Designing an antibody Fv against ThiS

The target is the thiamine biosynthesis protein ThiS from Chloroflexota: MVRLIYRNQVFEVPAGLTVREAMKQVGLNPEITLAVREGKLLHENTILQDGDEVKLIAVISGGEA

The starting binder is an antibody Fv: VH: QVQLVQSGAEVKKPGASVKVSCKGSGYTSTLALIHWVRQAPGQRLEWIGEIFILKGLTKYNQKFKGRVTLTVDISASTAYMELSSLRSEDTAVYYCAREELTYDDTENLIWGQGTLVTVSS VL: DVVMTQSPLSLPVTPGEPASISCRSSQSLVDSFGYTYLNWYLQKPGQSPQLLIYGASNRASGVPDRFSGSGSGTDFTLKISRVEAEDVGVYYCMQSLQYPDTFGQGTKVEIK

Co-folded model of the target and the binder:
Amino acid sequence: MVRLIYRNQVFEVPAGLTVREAMKQVGLNPEITLAVREGKLLHENTILQDGDEVKLIAVISGGEA
Amino acid sequence: QVQLVQSGAEVKKPGASVKVSCKGSGYTSTLALIHWVRQAPGQRLEWIGEIFILKGLTKYNQKFKGRVTLTVDISASTAYMELSSLRSEDTAVYYCAREELTYDDTENLIWGQGTLVTVSS
Amino acid sequence: DVVMTQSPLSLPVTPGEPASISCRSSQSLVDSFGYTYLNWYLQKPGQSPQLLIYGASNRASGVPDRFSGSGSGTDFTLKISRVEAEDVGVYYCMQSLQYPDTFGQGTKVEIK
Repeated sequence: MVRLIYRNQVFEVPAGLTVREAMKQVGLNPEITLAVREGKLLHENTILQDGDEVKLIAVISGGEA
Repeated sequence: QVQLVQSGAEVKKPGASVKVSCKGSGYTSTLALIHWVRQAPGQRLEWIGEIFILKGLTKYNQKFKGRVTLTVDISASTAYMELSSLRSEDTAVYYCAREELTYDDTENLIWGQGTLVTVSS
Repeated sequence: DVVMTQSPLSLPVTPGEPASISCRSSQSLVDSFGYTYLNWYLQKPGQSPQLLIYGASNRASGVPDRFSGSGSGTDFTLKISRVEAEDVGVYYCMQSLQYPDTFGQGTKVEIK
């Protein structure tokens, strides 16, 4: 499993997804969302590993994507 | 400590353009939005638009319909707002504000001092 | 555009007394993740706006605990438990759920 953190909420998704796929699975738009792991920005094609904790940041204010 | 320093007051004629700068100092991350907001005399605050520093992605209030352009110069730590085809109703104080992007609910917002733009015939 | 409506628009206060400002939005400000996109700002005379409250109820860094925000959906309140002279200025609510971001009319708080 992978832990995704957005707005202090935690979502769990399967390992083996790309960053882009993981964002879509939790209802976020990858075109306006950043992923950070251990203080480093992840590329959208990065494959997430079991035990990863990834922080998600919306680039555009508000919830509309 | 992050601070935003804006360019000085401007007096313009109708039909001209104005370009306001907003220079950041201190620790400045590119994971931030720069918002632009104006306030006409005696009026409420009005959001103009925003720019994501790292990628240059912009969003504009459609009220300005192509008259506004937001840009950033990352190497100079400076954001710019250009407003064209000026009208007298564009007379206002123009503010920039920097929003740090976070994954939690915490908000950190720093405002520039404001730039008075006067449009008179 | 989301319309933000404040009341009262003018609020004369006596120092040491409580004050309350209402803000209503034309539509809900809660996103699908449960976050409320309602902020309160104070603009003191001759100054830039400053953030007081974000997410309807969270005080910004450095904001005294006499300021509190509450509300949900479309109805929001800012309270000052004991007004001080330094609290004078114009208070704005703002929504950022839908573009364009929009502000209320402002509530001018002044010492009577």

The site includes target strand residues such as Phe11, Leu34, Lys55 and Ile57, a loop carrying Arg7, and the tail from Val59 onward. Binder residues are marked VH or VL, unmarked residues are the target's, and numbering is sequential along each chain. All structures and binding outcomes here are computed, not measured.

1. Does VH F52H + VH L57I + VL V30L improve predicted binding? No, it is a large regression, and the candidate cannot be placed reliably on the target. Of the replaced residues, only VH Phe52 makes steady contact, against Leu34 and Val59. A more polar histidine may suit that greasy patch poorly, though the swaps are not tested separately.

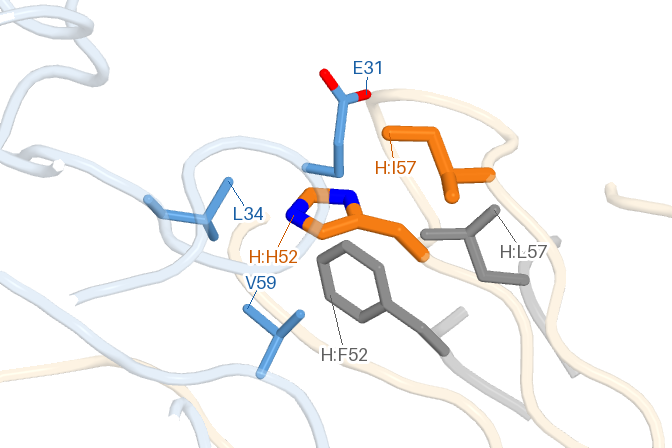
VH F52H and VH L57I near Glu31, Leu34 and Val59, with old side chains gray, new ones orange and target residues blue. Throughout, dashed lines are the polar contacts of just the one model drawn; the text follows the consensus of the predictions, so the two can differ.

2. Is VH L33Q a predicted improvement or a regression over the running best? A regression. VH Leu33 rests against Val59, while the glutamine candidate has no dependable pose. A polar amide is probably a poor partner for the valine's hydrocarbon side chain.

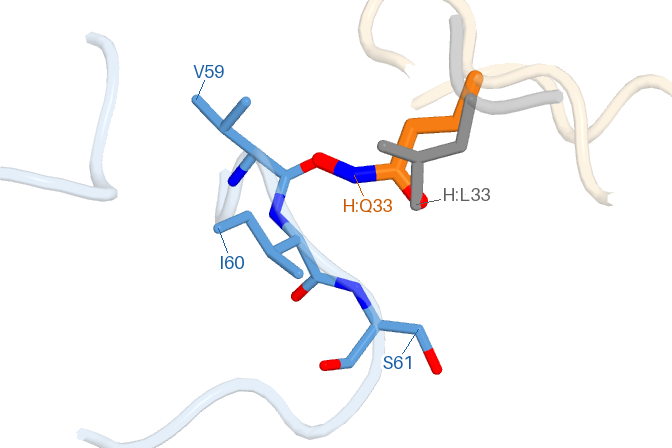
VH L33Q beside target Val59, Ile60 and Ser61.

3. Is modelled binding stronger or weaker with VH F52I + VH Y103E + VL Q98Y? Weaker, and the new placement is uncertain. The candidate gives up the VH Phe52 ring on Leu34 and Val59, and the VH Tyr103 ring on Ile5 and Lys55, whereas VL Gln98 has no steady contact to lose. Lost aromatic packing is a plausible cause, but no single swap can be blamed.

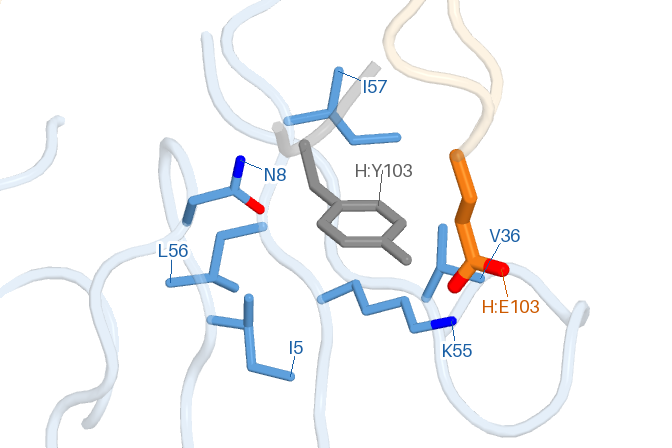
VH Y103E, overlaid on the earlier pose, with target Ile5, Asn8, Val36, Lys55, Leu56 and Ile57.

4. Is VH D104F + VL D31L good or bad for predicted binding? Very bad. VH Asp104 only grazes Arg7 and Asn8, and VL Asp31 grazes Gly63. The candidate yields no trustworthy pose. Hydrophobic side chains may be ill suited to these polar surroundings, although such light contacts hardly explain so large a drop.

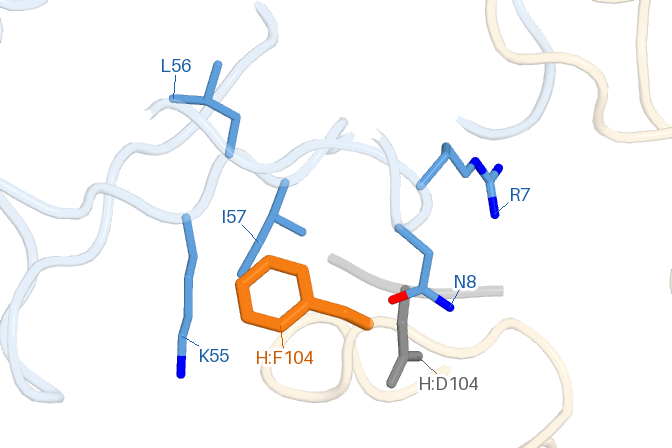
VH D104F, overlaid on the earlier pose, with target Arg7, Asn8, Lys55, Leu56 and Ile57.

5. Is VH T102Y + VL S32K expected to bind better than the running best? Yes, and both swaps are carried forward. Where VH Thr102 only brushes Ile57, tyrosine lies across Val36, Lys55 and Ile57. VL Lys32 adds a hydrogen bond to the Gly27 backbone, where serine has no steady partner. VL Tyr37 gains Gly63, while VH Tyr103 loses its packing on Ile5 and Lys55. The broad ring plausibly covers the strand surface better, but either swap may contribute.

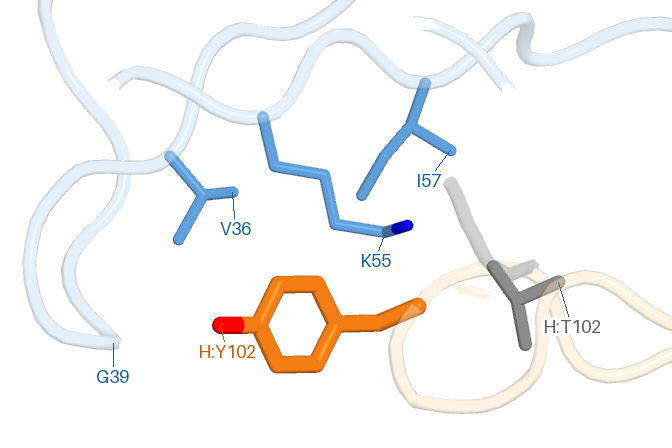
VH T102Y with target Val36, Gly39, Lys55 and Ile57.

6. Does VL L97K raise predicted affinity? No, it is about unchanged, and the swap is not kept. Leucine and lysine both skim Gly63 and Glu64, so the added charge finds no salt bridge. New packing elsewhere, VH Lys59 on Ile60 and VL Phe33 on Gln9, brings no evident benefit.

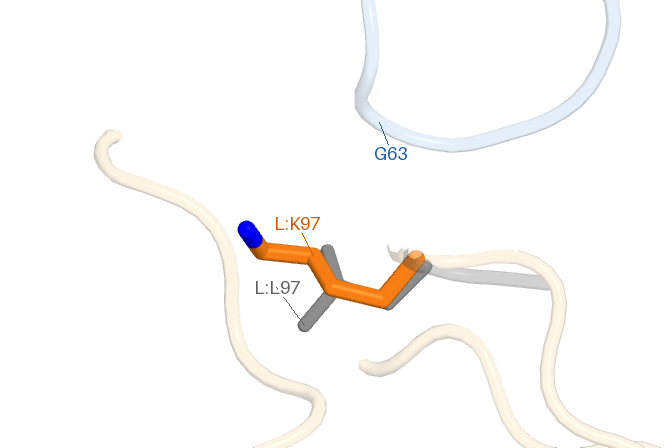
VL L97K beside target Gly63.

7. Does VH E99S + VH Y102V + VL S96V improve modelled binding? No, it is a regression. VH Val102 scarcely reaches Lys55 and Ile57 and leaves Val36. VH Ser99 loses a faint touch on Ser61, and the backbone hydrogen bond at VL 96 moves from Gly63 to Gly62. The missing ring is the likeliest cost, and new contacts from VH Leu33 to Val59 and VL Asp101 to Ser61 do not compensate.

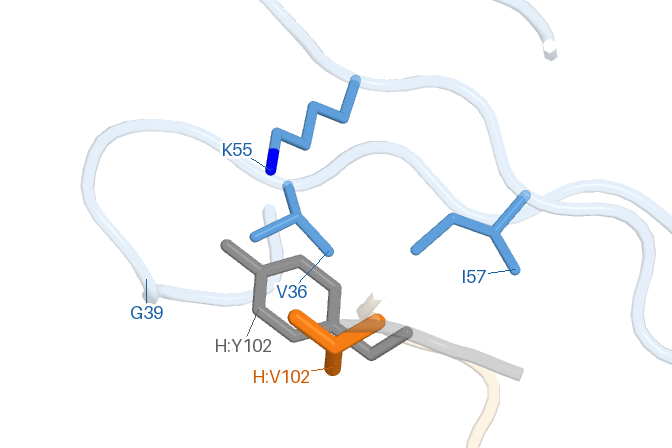
VH Y102V with target Val36, Gly39, Lys55 and Ile57.

8. Is VH L57K + VL Q98R an improvement or a regression in predicted binding? Neither; it performs on par and is set aside. VH 57 trades a glancing contact with Val59 for one with Ile32, and VL 98 stays at the fringe of Glu64. Both seem too peripheral here to matter much.

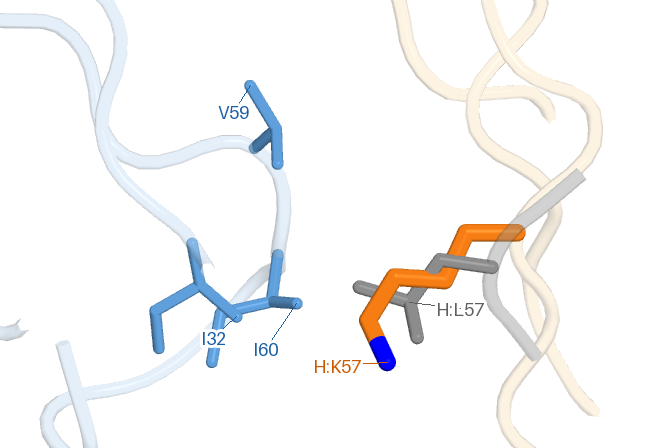
VH L57K near target Ile32, Val59 and Ile60.

9. Is computed binding stronger or weaker with VL L97I? About equal, so the running best stands. Leucine and isoleucine are alike in size and greasiness, and each makes only slight contact with Gly63 and Glu64.

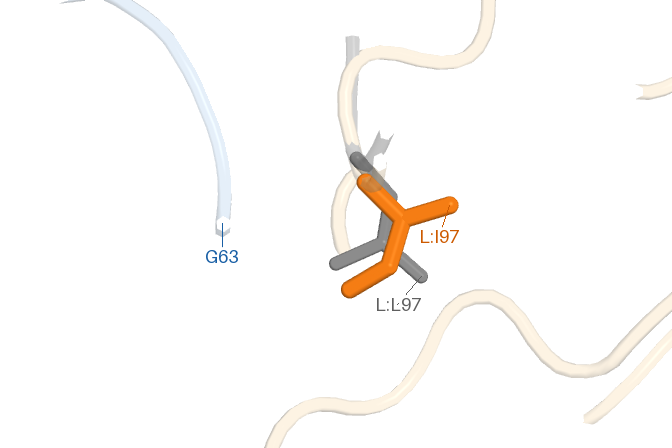
VL L97I beside target Gly63.

10. Is VH E99Y good or bad for predicted binding? Neither, and it is not retained. The glutamate just reaches Ser61, the tyrosine just reaches Arg7, and VL Phe33 picks up packing on Gln9. An added ring apparently offers little without a surface to lie on.

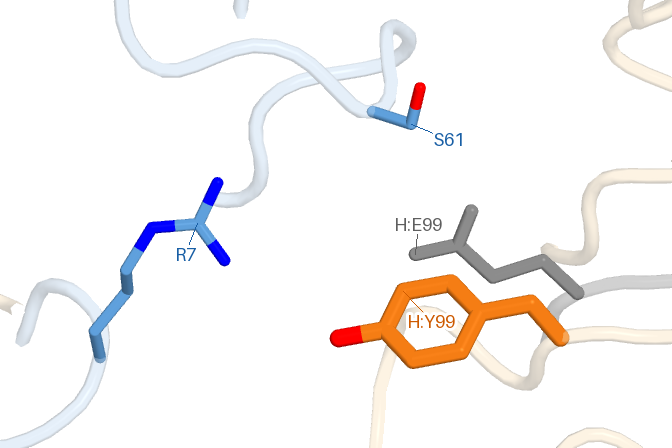
VH E99Y with target Arg7 and Ser61.

11. Is VL F33I + VL Y37T predicted to be a better binder than the running best? No, a poorer one. VL Ile33 keeps Tyr6, Phe11 and the backbone hydrogen bond to Gln9, but loses Leu28. VL Thr37 gives up the tyrosine's hydrogen bond to Arg7 and its packing on Arg7, Gly62 and Gly63. Other contacts rearrange, including a new salt bridge from VL Asp31 to Arg7, but the smaller side chains probably leave too much uncovered.

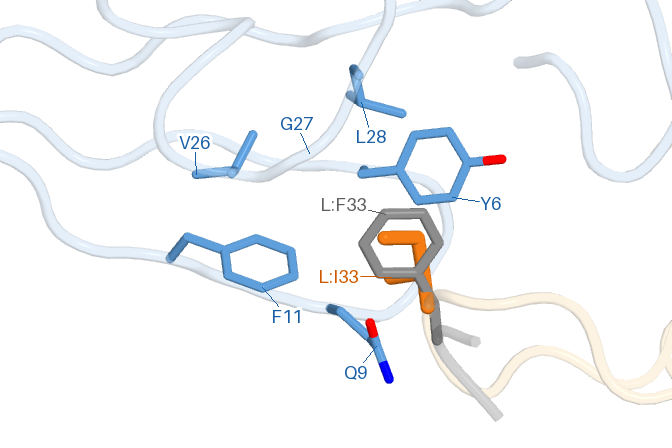
VL F33I with target Tyr6, Gln9, Phe11, Val26, Gly27 and Leu28.

12. Does VL D101L bring a gain in predicted affinity? Yes, and it joins the running best. The aspartate hardly meets Ser61, whereas leucine settles against it. VH Lys59 gains Ile60 and VL Phe33 gains packing on Gln9, while VH Leu33 lets go of Ser61. A neutral side chain may be easier to bury beside the tail than a carboxylate, which must shed water.

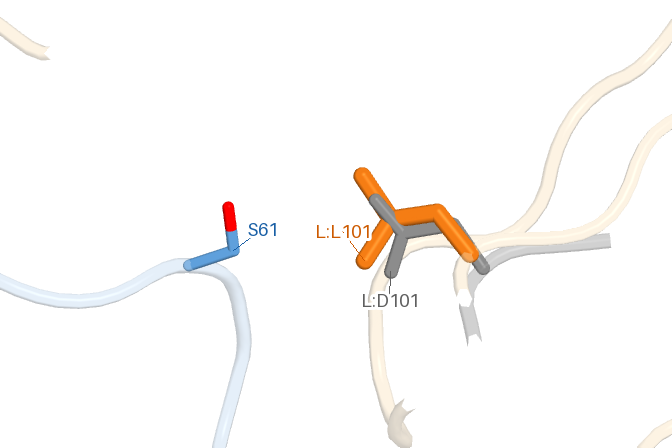
VL D101L beside target Ser61.

13. Does VH K55L + VL K32S improve computed binding? No, it is a regression. VL 32 loses its hydrogen bond to the Gly27 backbone and VH 55 its light contact with Leu34, although VH Leu33 regains Ser61. The cost could come from removing either lysine, or both.

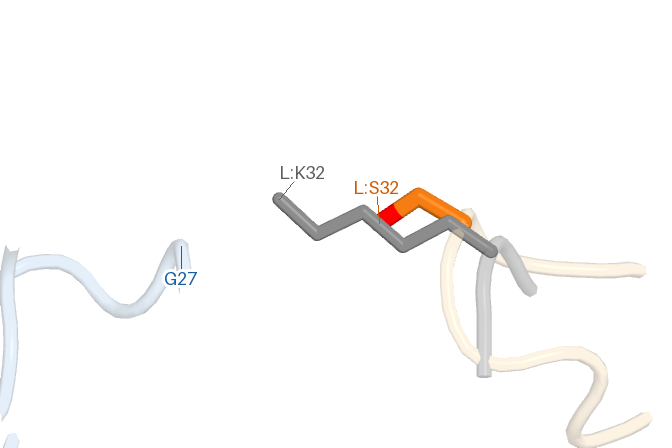
VL K32S beside target Gly27.

14. Is VH Y102L + VH N108E + VL Q98R a predicted improvement or a regression? A regression. VH Leu102 holds Val36 but loses Lys55 and Ile57, while VH 108 stays clear of the target. VL Arg98 forms a salt bridge with Glu64, the bridge to Lys55 passes from VH Asp104 to VH Asp105, and VH Lys59 leaves Ile60. As with valine, the result suggests that an aliphatic side chain at VH 102 cannot match tyrosine's reach.

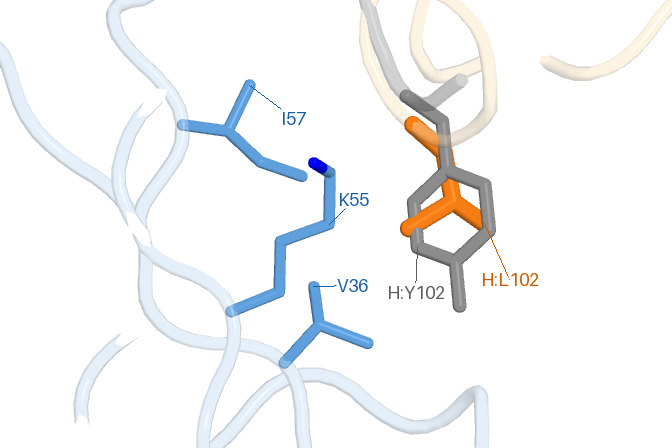
VH Y102L with target Val36, Lys55 and Ile57.

15. Is modelled binding stronger or weaker with VH L33Y + VH H35N? About equal, and neither swap is kept. VH Leu33 rests on Ile60, whereas tyrosine covers Val59 through Ser61 and hydrogen bonds to the backbone of Ala58, Ile60 and Ser61. However, VH 35 and VL Leu101 both lose touch with Ser61. Gains and losses may cancel, even with further contacts forming elsewhere.

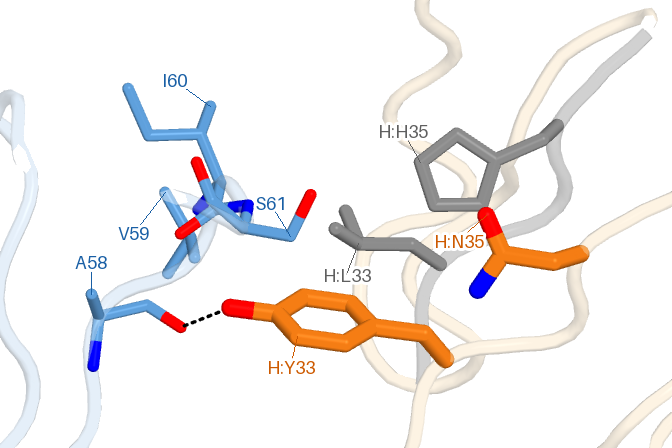
VH L33Y and VH H35N with target Ala58, Val59, Ile60 and Ser61.

16. Is VH T28I + VH L109I + VL K32S good or bad for expected binding? Neither, so the running best is unchanged. The two VH positions have no steady contact before or after. The bond from VL 32 to Gly27 disappears again, as does VL Phe33 packing on Gln9. That bond therefore looks dispensable, unless the VH swaps offset its loss, which casts some suspicion on VH K55L in candidate 13.

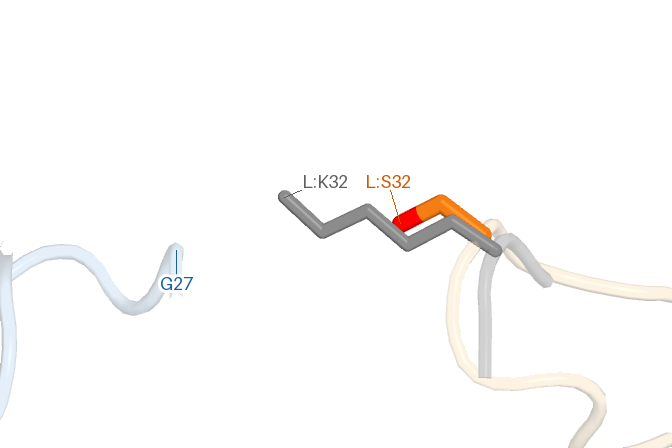
VL K32S near target Gly27.

17. Is VH E99K + VL N58S + VL L97I predicted to bind better than the running best? Yes, and all three swaps are kept. VL 97 retains its backbone hydrogen bond with Gly63, and VL 58 stays off the target. VH 99 moves from grazing Ser61 to holding a positive charge near Arg7, which would normally repel. VH Asp104 gains packing on Arg7 while VH Leu101 loses Ile57. These contacts do not explain the gain.

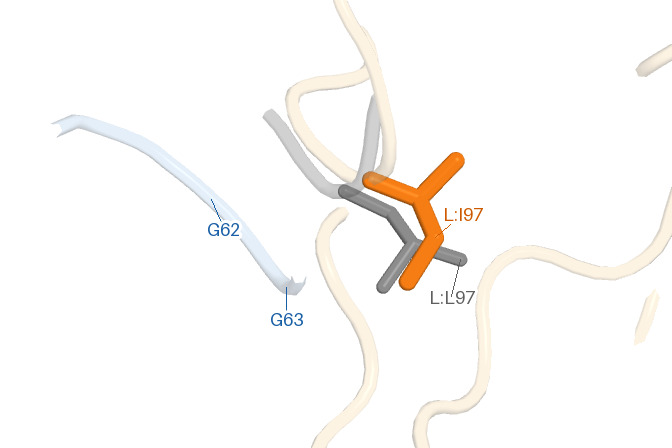
VL L97I with target Gly62 and Gly63.

The overall best is candidate 17, which carries VH E99K + VH T102Y + VL S32K + VL N58S + VL L97I + VL D101L. It is predicted to bind far better than the start, with moderate confidence in the modelled interface.

Its sequence is: VH: QVQLVQSGAEVKKPGASVKVSCKGSGYTSTLALIHWVRQAPGQRLEWIGEIFILKGLTKYNQKFKGRVTLTVDISASTAYMELSSLRSEDTAVYYCARKELYYDDTENLIWGQGTLVTVSS VL: DVVMTQSPLSLPVTPGEPASISCRSSQSLVDKFGYTYLNWYLQKPGQSPQLLIYGASSRASGVPDRFSGSGSGTDFTLKISRVEAEDVGVYYCMQSIQYPLTFGQGTKVEIK

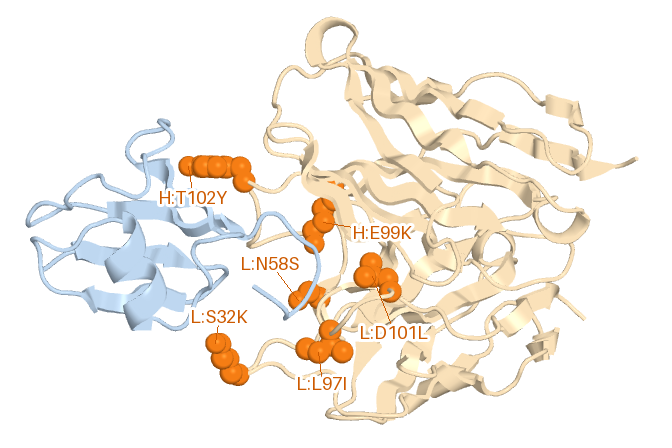
The final complex, with the target pale blue, the binder pale orange and side chains that differ from the start as orange spheres.

What does this target want from a binder? The predictions favor aromatic rings on its exposed strands: VH Tyr102 over Val36, Lys55 and Ile57, VH Phe52 on Leu34 and nearby Val59, and VL Phe33 on Tyr6 and Phe11. Around Arg7 the favored design has VL Tyr35, VL Tyr37 and VH Asp104, which also pairs with Lys55. The tail is held by hydrogen bonds from VH Glu50 and VL Tyr99 to Ser61, with leucines at VH 33 and VL 101 packed alongside.

The predictions disfavor glutamine at VH 33 and aspartate at VL 101, each compared directly with leucine. Less certainly, since the swaps come in groups, they disfavor replacing the interface rings with smaller side chains or making VH Asp104 and VL Asp31 hydrophobic together. Added positive charge at VH 57, VL 97 or VL 98 brings no predicted gain.